# Substitutions in a minibinder against a Nudix hydrolase domain-containing protein

The target is a Nudix hydrolase domain-containing protein from Actinomycetes.

Target sequence: MTANPATPRYKALVDVHTLLVRDGRLLLLRRANTGYADGSWQPPAGHLEAGESVLAAAAREVREEVGVRVDPAELRFGHVCHHRSEEGRIGFFFVARTWDGEPYNAEPHKHDAVAWFPLAALPSDTVAYCAAGVADSLAGVRFGLHGWPDGR

Starting binder sequence: SEESEDRALARITRMVLYVAEGNVEGLVDAIEIVLEEQGATEEILEIGIAHLEAFEKKHGSLGPAGERLLAELRRKLAEVR

Backbone model:
Amino acid sequence: MTANPATPRYKALVDVHTLLVRDGRLLLLRRANTGYADGSWQPPAGHLEAGESVLAAAAREVREEVGVRVDPAELRFGHVCHHRSEEGRIGFFFVARTWDGEPYNAEPHKHDAVAWFPLAALPSDTVAYCAAGVADSLAGVRFGLHGWPDGR
Amino acid sequence: SEESEDRALARITRMVLYVAEGNVEGLVDAIEIVLEEQGATEEILEIGIAHLEAFEKKHGSLGPAGERLLAELRRKLAEVR
């Protein structure tokens, strides 16, 4: 692997979100002590790490955050978003309808609540980017731009 | 149908985005479309009211269109209860 030390390549963050859906309800976590959107709700989510696929990352984050096992092969693609931020961010949204175990707050230092919400009645303080990804996944909209001047 | 329900749920979920962005026109439009497609059931009226109230709490006002819709939804909800 040969680097170009004079001009490092730009790197965007990749994060993954897993929409656990059961009986018309979505599992959300309320953020705490993270420094970003604390007090707001979001689905289980995290950064892609080296050496794993986005599907493996989604399953890993679900296990780490809410303690359930999702088979990566059972995740269905929902939506991918290019979100404008200082670092640039590509966010994947996958839908899970089956898993082993019952969700609980497995990371109480990063979240202070875990709860099921009807899809028709998500909390008004759901992270806006996540709410958009949920809506687009449900509508079959596969790709979106958020915060870019050429997005709509 | 399942596709119709998914479309309605997507519209309702997007109301949260409009509240977060302060986009009252988007919120009013979304509520009116869901009412047209699903009917003015107690459940749909309560969903619309909740999002308009959350919008007002977060942003301090609804503007004329938002206020008119909220009043209309409250009146209709009282009629079906």

Every structure and binding outcome described here is computed rather than measured.

Mutant 1. With methionine in place of the binder's Ala10, predicted engagement of the target wanes sharply. Ala10, on helix 1, rests against the target's Leu138 and Ala139, whereas the mutant cannot be placed reliably on the target. Both side chains are nonpolar, so the likely difficulty is size: a long methionine may not fit where a methyl group sits comfortably. The starting design remains the current lead.

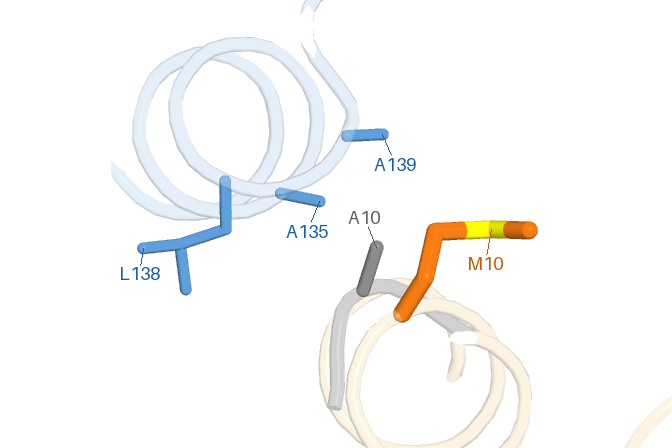
Methionine in place of the binder's Ala10, with the old side chain gray, the new one orange, and target residues Ala135, Leu138 and Ala139 blue. Only one of the repeated predictions is pictured each time, with dashes for its possible hydrogen bonds; a bond that most other predictions lack is treated as absent in the text.

Mutant 2. Once threonine stands in place of Val16, the binder is predicted to hold the target more loosely. This helix 1 valine touches the target's Leu122, Ser124 and Ala131, and no dependable model of the complex emerges with threonine. The two side chains have nearly the same shape, but threonine exchanges a methyl for a hydroxyl, which is probably costly to withdraw from water here. Val16 stays.

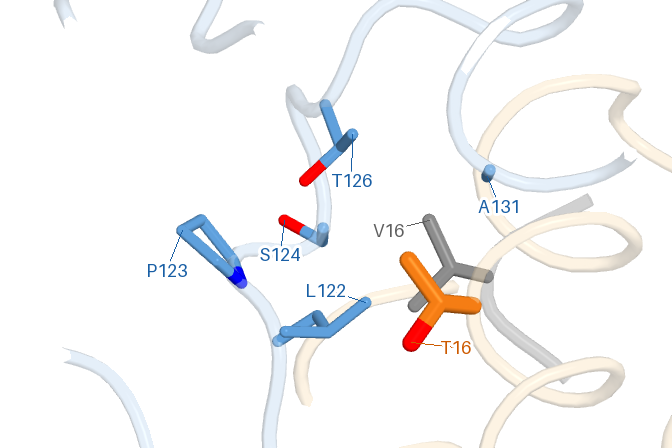
Threonine in place of the binder's Val16, shown with target residues Leu122, Pro123, Ser124, Thr126 and Ala131.

Mutant 3. Asparagine in place of the binder's Thr13 is expected to lower affinity greatly. From helix 1, Thr13 forms a hydrogen bond to the backbone of the target's Leu119 and lies against its Val134 and Ala135. The mutant's binding position is uncertain. Asparagine can also form hydrogen bonds, but it is more polar and lacks threonine's methyl group, so it may be a poor match for these nonpolar neighbors. It is not kept.

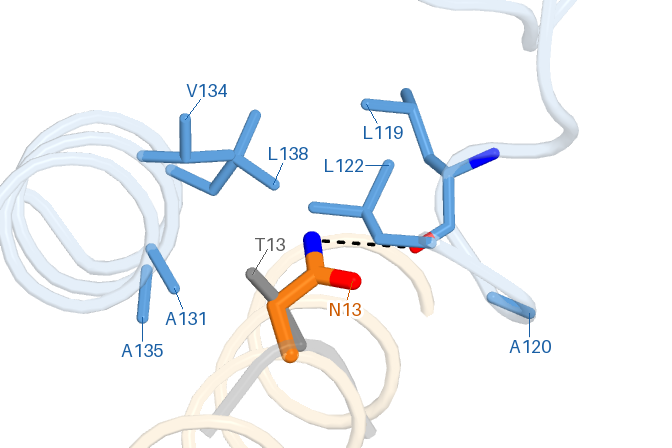
Asparagine in place of the binder's Thr13, among target residues including Leu119, Leu122, Val134 and Ala135.

Mutant 4. With histidine in place of the binder's Arg14, predicted binding falls. Arg14, also on helix 1, leans on the target's Ala135 and forms a salt bridge with its Asp136. The mutant yields no trustworthy arrangement to inspect, but histidine is shorter and mostly uncharged at neutral pH, so it presumably cannot maintain that charge pair. The current lead keeps its arginine.

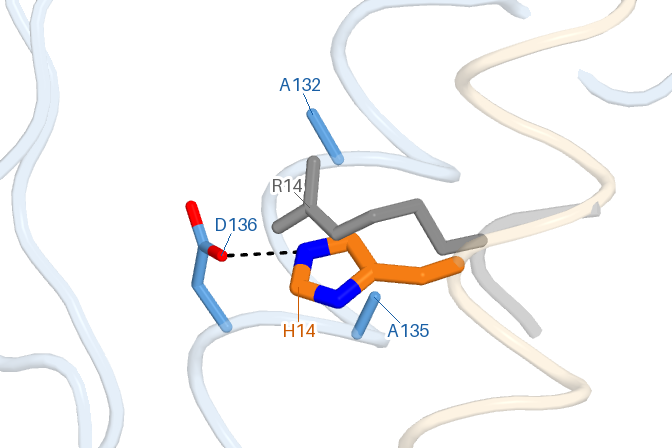
Histidine in place of the binder's Arg14, shown with target residues Ala132, Ala135 and Asp136.

Mutant 5. Grafting isoleucine onto the current lead in place of Arg14 loosens its predicted grip. Again the modeled complex is too uncertain to supply new contacts. Isoleucine could in principle cover the target's Ala135 as arginine does, but it offers no charge to the target's Asp136. Taken with histidine, this suggests that the salt bridge matters, and Arg14 is retained.

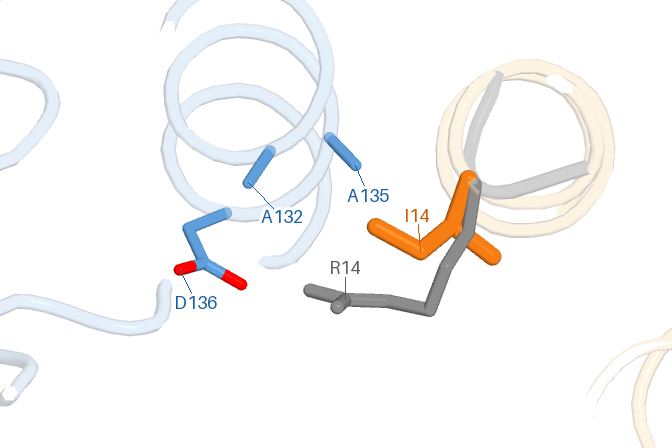
Isoleucine in place of the binder's Arg14, shown with target residues Ala132, Ala135 and Asp136.

Mutant 6. The modeled complex suggests that valine in place of the binder's Thr13 tightens binding greatly. Valine gives up the hydrogen bond to the target's Leu119 backbone, keeps contact with its Val134 and Ala135, and now reaches its Leu122. Nearby, the target's Ala135 gains contact with the binder's Ala10 and loses it with the binder's Arg14. A methyl in place of a hydroxyl apparently suits this hydrophobic patch well enough to outweigh the lost hydrogen bond. This mutant becomes the current lead.

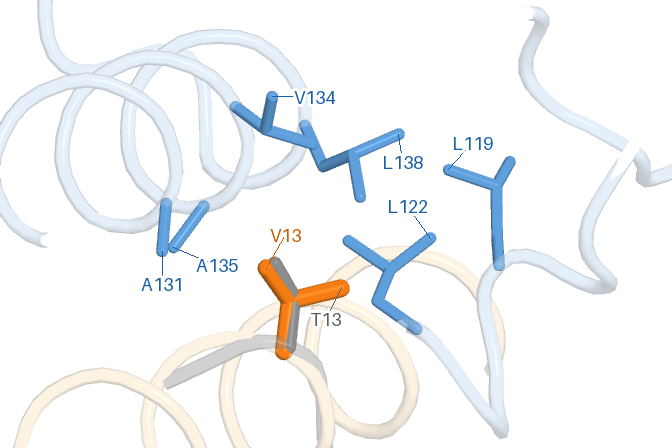
Valine in place of the binder's Thr13, among target residues including Leu119, Leu122, Val134 and Ala135.

Mutant 7. Predicted engagement of the target drops steeply with arginine in place of the binder's Val13. Valine nestles among the target's Leu122, Val134 and Ala135, while the arginine mutant has no well-defined placement. A long, charged side chain would probably both crowd this patch and shed its water without compensation. Val13 is retained.

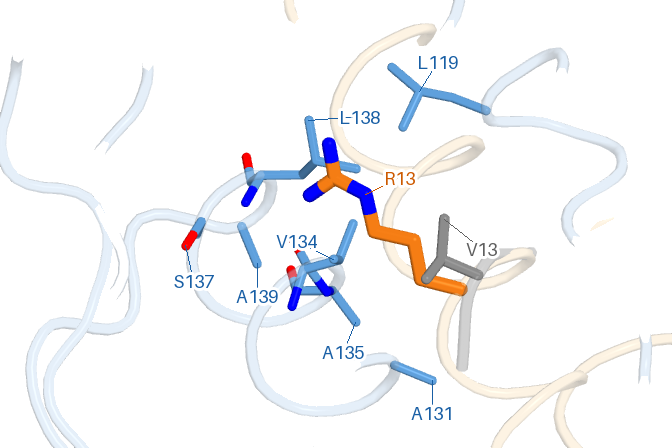
Arginine in place of the binder's Val13, overlaid on the earlier design's pose, with target residues including Leu119, Val134, Ala135 and Leu138.

Mutant 8. Once isoleucine stands in place of Asp6, the binder is predicted to hold the target more tightly. Either side chain at this helix 1 position only grazes the target's Leu138. Elsewhere, contact with the target's Ala135 passes from the binder's Ala10 back to its Arg14. These small shifts do not explain the gain, although removing a charge beside a nonpolar residue may help. Ile6 joins Val13 in the current lead.

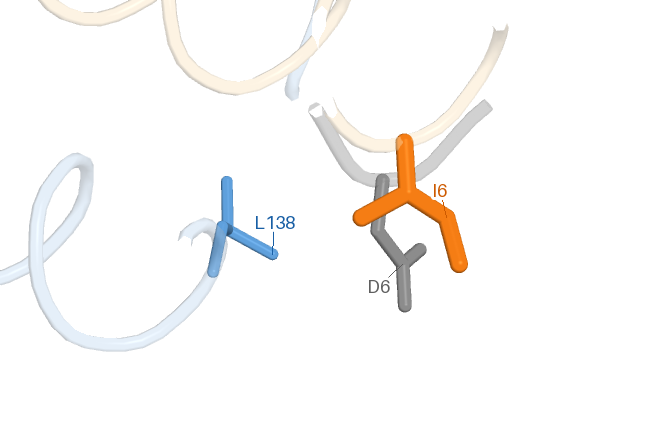
Isoleucine in place of the binder's Asp6, shown with target residue Leu138.

Mutant 9. Arginine in place of Val13, now in the binder carrying Ile6, is again expected to lower affinity greatly. Valine's fit against the target's Leu122, Val134 and Ala135 gives way to a complex that cannot be modeled with confidence. Ile6 does not appear to make bulk and charge any more acceptable at position 13, and the current lead is unchanged.

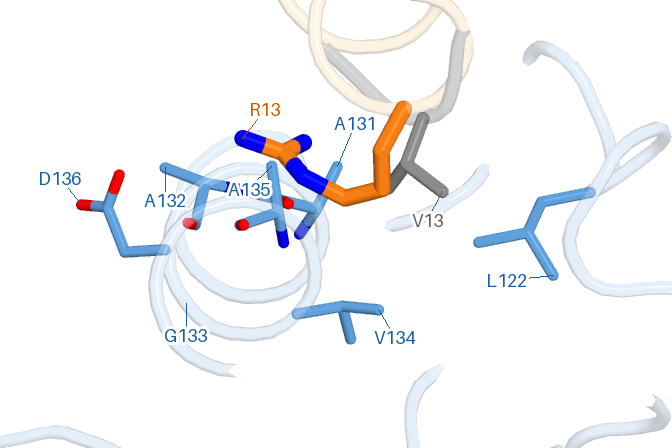
Arginine in place of Val13 in the Ile6 binder, overlaid on the earlier design's pose, with target residues including Leu122, Val134, Ala135 and Asp136.

Mutant 10. With tyrosine in place of the binder's Leu9, predicted binding falls sharply. In the current lead, this helix 1 leucine spans the target's loop residues Leu119 and Ala120 and its helical Leu138. Tyrosine keeps the loop contacts but loses Leu138. Its flat, hydroxyl-tipped ring seems less able than a branched aliphatic chain to fill the space between loop and helix. Leu9 stays.

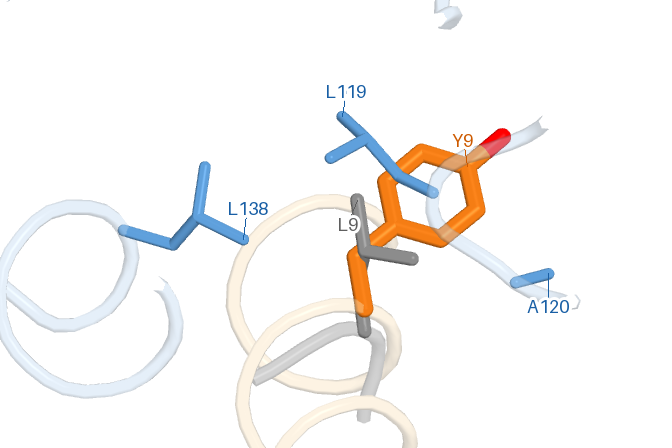
Tyrosine in place of the binder's Leu9, shown with target residues Leu119, Ala120 and Leu138.

Mutant 11. Grafting phenylalanine onto the current lead in place of Arg14 greatly loosens its predicted grip. The ring still meets the target's Ala135 and also touches its Arg152, but the salt bridge to its Asp136 disappears. The binder's Ala10 and Ala20 also part from the target's Leu138 and Ala128, respectively. The added aromatic surface seems a poor exchange for the charge pair and may disturb how the helix sits. The substitution is dropped.

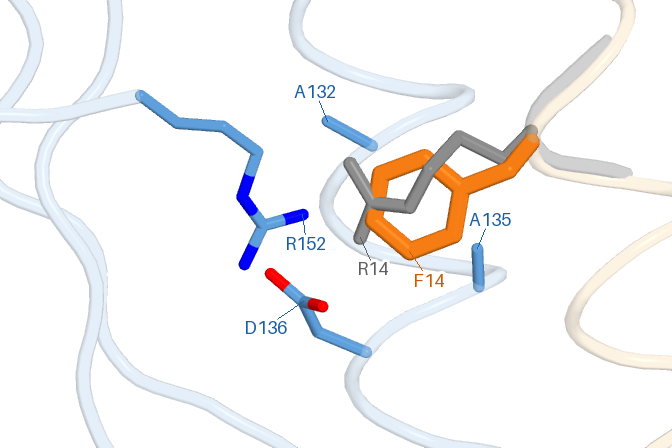
Phenylalanine in place of the binder's Arg14, shown with target residues Ala132, Ala135, Asp136 and Arg152.

Mutant 12. The modeled complex suggests that leucine in place of the binder's Ile47 loosens binding. This position lies on helix 3, and both side chains merely brush the target's Ala120. The binder's Ala10, however, loses touch with the target's Leu138. The local contacts offer no explanation, though the altered branching might act indirectly through the packing of the binder's own helices. Ile47 is retained.

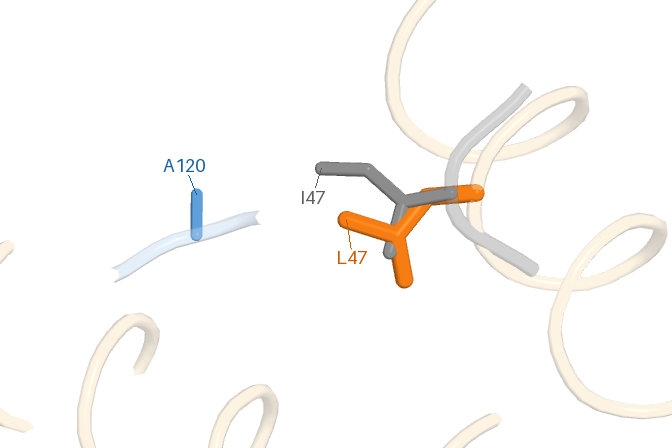
Leucine in place of the binder's Ile47, shown with target residue Ala120.

Mutant 13. Predicted engagement of the target intensifies with valine in place of the binder's Leu17. Leucine at this helix 1 position contacts the target's Ala128, whereas valine settles against its Ala131 and Ala132. The binder's Arg14 also gains contact with the target's Ala132, while the binder's Ala20 draws back from the target's Ala128. The shorter side chain plausibly fits more closely against this alanine-rich helix. The current lead now carries Ile6, Val13 and Val17.

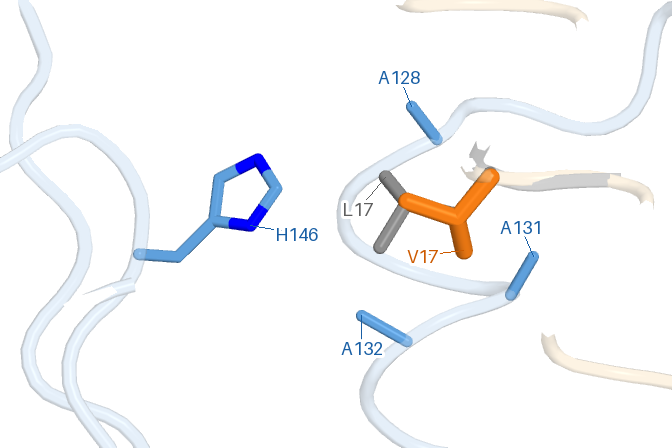
Valine in place of the binder's Leu17, shown with target residues Ala128, Ala131, Ala132 and His146.

Mutant 14. Once leucine stands in place of Ala20, the binder is predicted to hold the target far more loosely. Ala20, on helix 1, only skims the target's Ala128, and leucine makes fuller contact with it. The binder's Val13 and Val16 also pick up the target's Leu138 and Leu122, respectively. In exchange, Val16 leaves the target's Ser124 and Ala131, and the binder's Arg14 leaves the target's Ala132. The larger side chain may act as a wedge that tilts the helix, so new contacts need not mean a better fit. Ala20 stays.

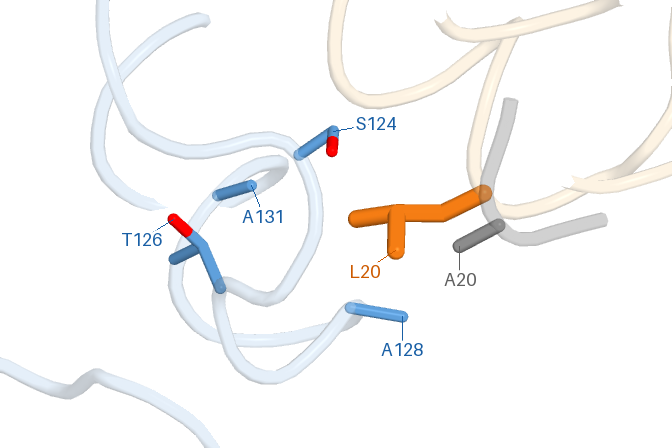
Leucine in place of the binder's Ala20, shown with target residues Ser124, Thr126, Ala128 and Ala131.

Mutant 15. Proline in place of the binder's Arg14 is expected to lower affinity severely. Proline still touches the target's Ala135 but loses its Ala132 and the salt bridge to its Asp136. The binder's Leu9, Val13 and Val16 also separate from the target's Leu138, Leu122 and Ala131, respectively. Proline lacks the backbone amide hydrogen needed for helical hydrogen bonding, so distortion of helix 1 probably compounds the loss of charge. The current lead is unchanged.

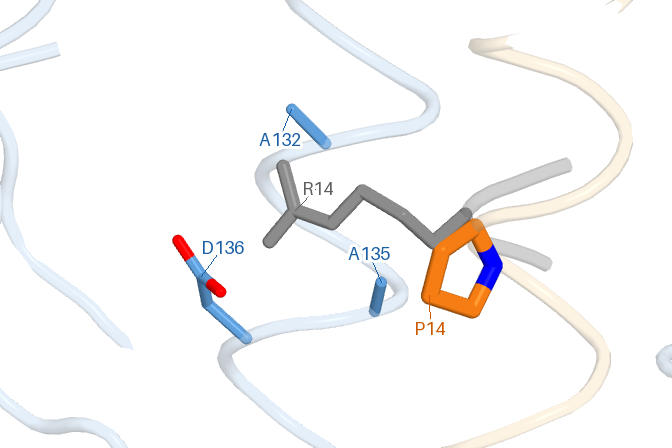
Proline in place of the binder's Arg14, shown with target residues Ala132, Ala135 and Asp136.

Mutant 16. With leucine in place of the binder's Ala10, predicted binding falls steeply. Leucine keeps alanine's contact with the target's Ala139 but not with its Leu138. The binder's Val13 loses the target's Val134, and the binder's Arg14 loses the target's Ala132. As with methionine, extra bulk here seems to prop the two helices apart. Ala10 is retained.

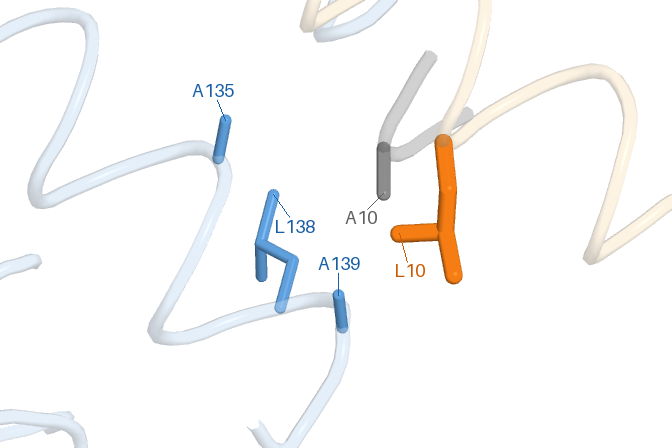
Leucine in place of the binder's Ala10, shown with target residues Ala135, Leu138 and Ala139.

Mutant 17. Grafting leucine onto the current lead in place of Ile12 leaves its predicted grip about the same. Either isomer at this helix 1 position lies against the target's Ala120. The binder's Val13 gains the target's Ala131, and the binder's Ile47 gains the target's Ala120 and Ala121. Meanwhile, the binder's Ala10 and Arg14 lose the target's Leu138 and Ala132, respectively. Gains and losses appear to cancel, and Ile12 is kept.

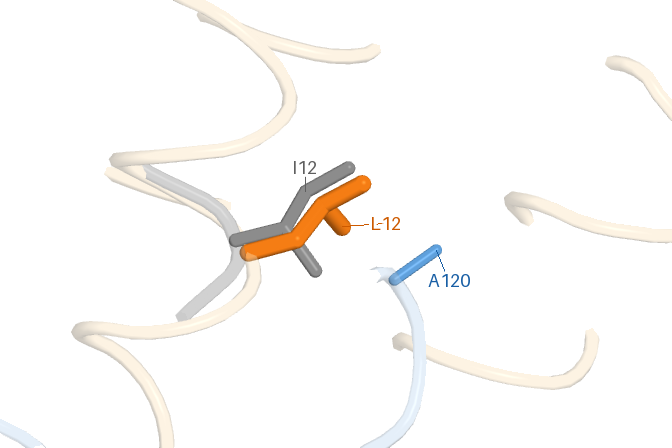
Leucine in place of the binder's Ile12, shown with target residue Ala120.

The best design of the series is mutant 13, with isoleucine in place of Asp6, valine in place of Thr13 and valine in place of Leu17. Its interface is modeled with confidence, and it is predicted to bind far better than the starting design.

Final binder sequence: SEESEIRALARIVRMVVYVAEGNVEGLVDAIEIVLEEQGATEEILEIGIAHLEAFEKKHGSLGPAGERLLAELRRKLAEVR

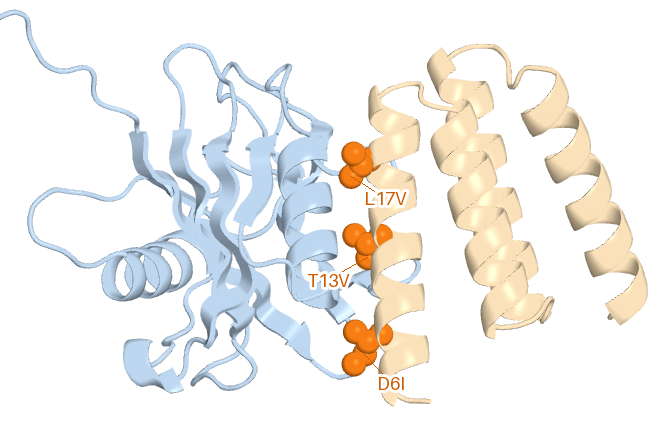
The whole final complex, with the target pale blue, the binder pale orange, and the binder's substituted side chains Ile6, Val13 and Val17 as orange spheres.

Against this target, the predictions favor a binder helix that lays compact, nonpolar side chains across an alanine-rich helix and the neighboring loop. At the center, binder position 13 does best with valine, facing the target's Leu122, Val134 and Ala135. Valine is also favored at binder positions 16 and 17, around the target's Ala131, and alanine at position 10, against the target's Leu138 and Ala139. Leucine at binder position 9 spans the target's loop and helix, while either isoleucine or leucine at position 12 covers the target's Ala120. The charged exception is the binder's Arg14, which pairs with the target's Asp136 and outperforms every replacement tried. At the margins, isoleucine is preferred at binder positions 6 and 47, for reasons the contacts leave unclear.

The predictions disfavor polar or charged side chains at binder position 13, a hydroxyl at 16, tyrosine at 9, added bulk at 10 or 20, and the loss of arginine at 14, whether to histidine, a nonpolar side chain or a helix-breaking proline.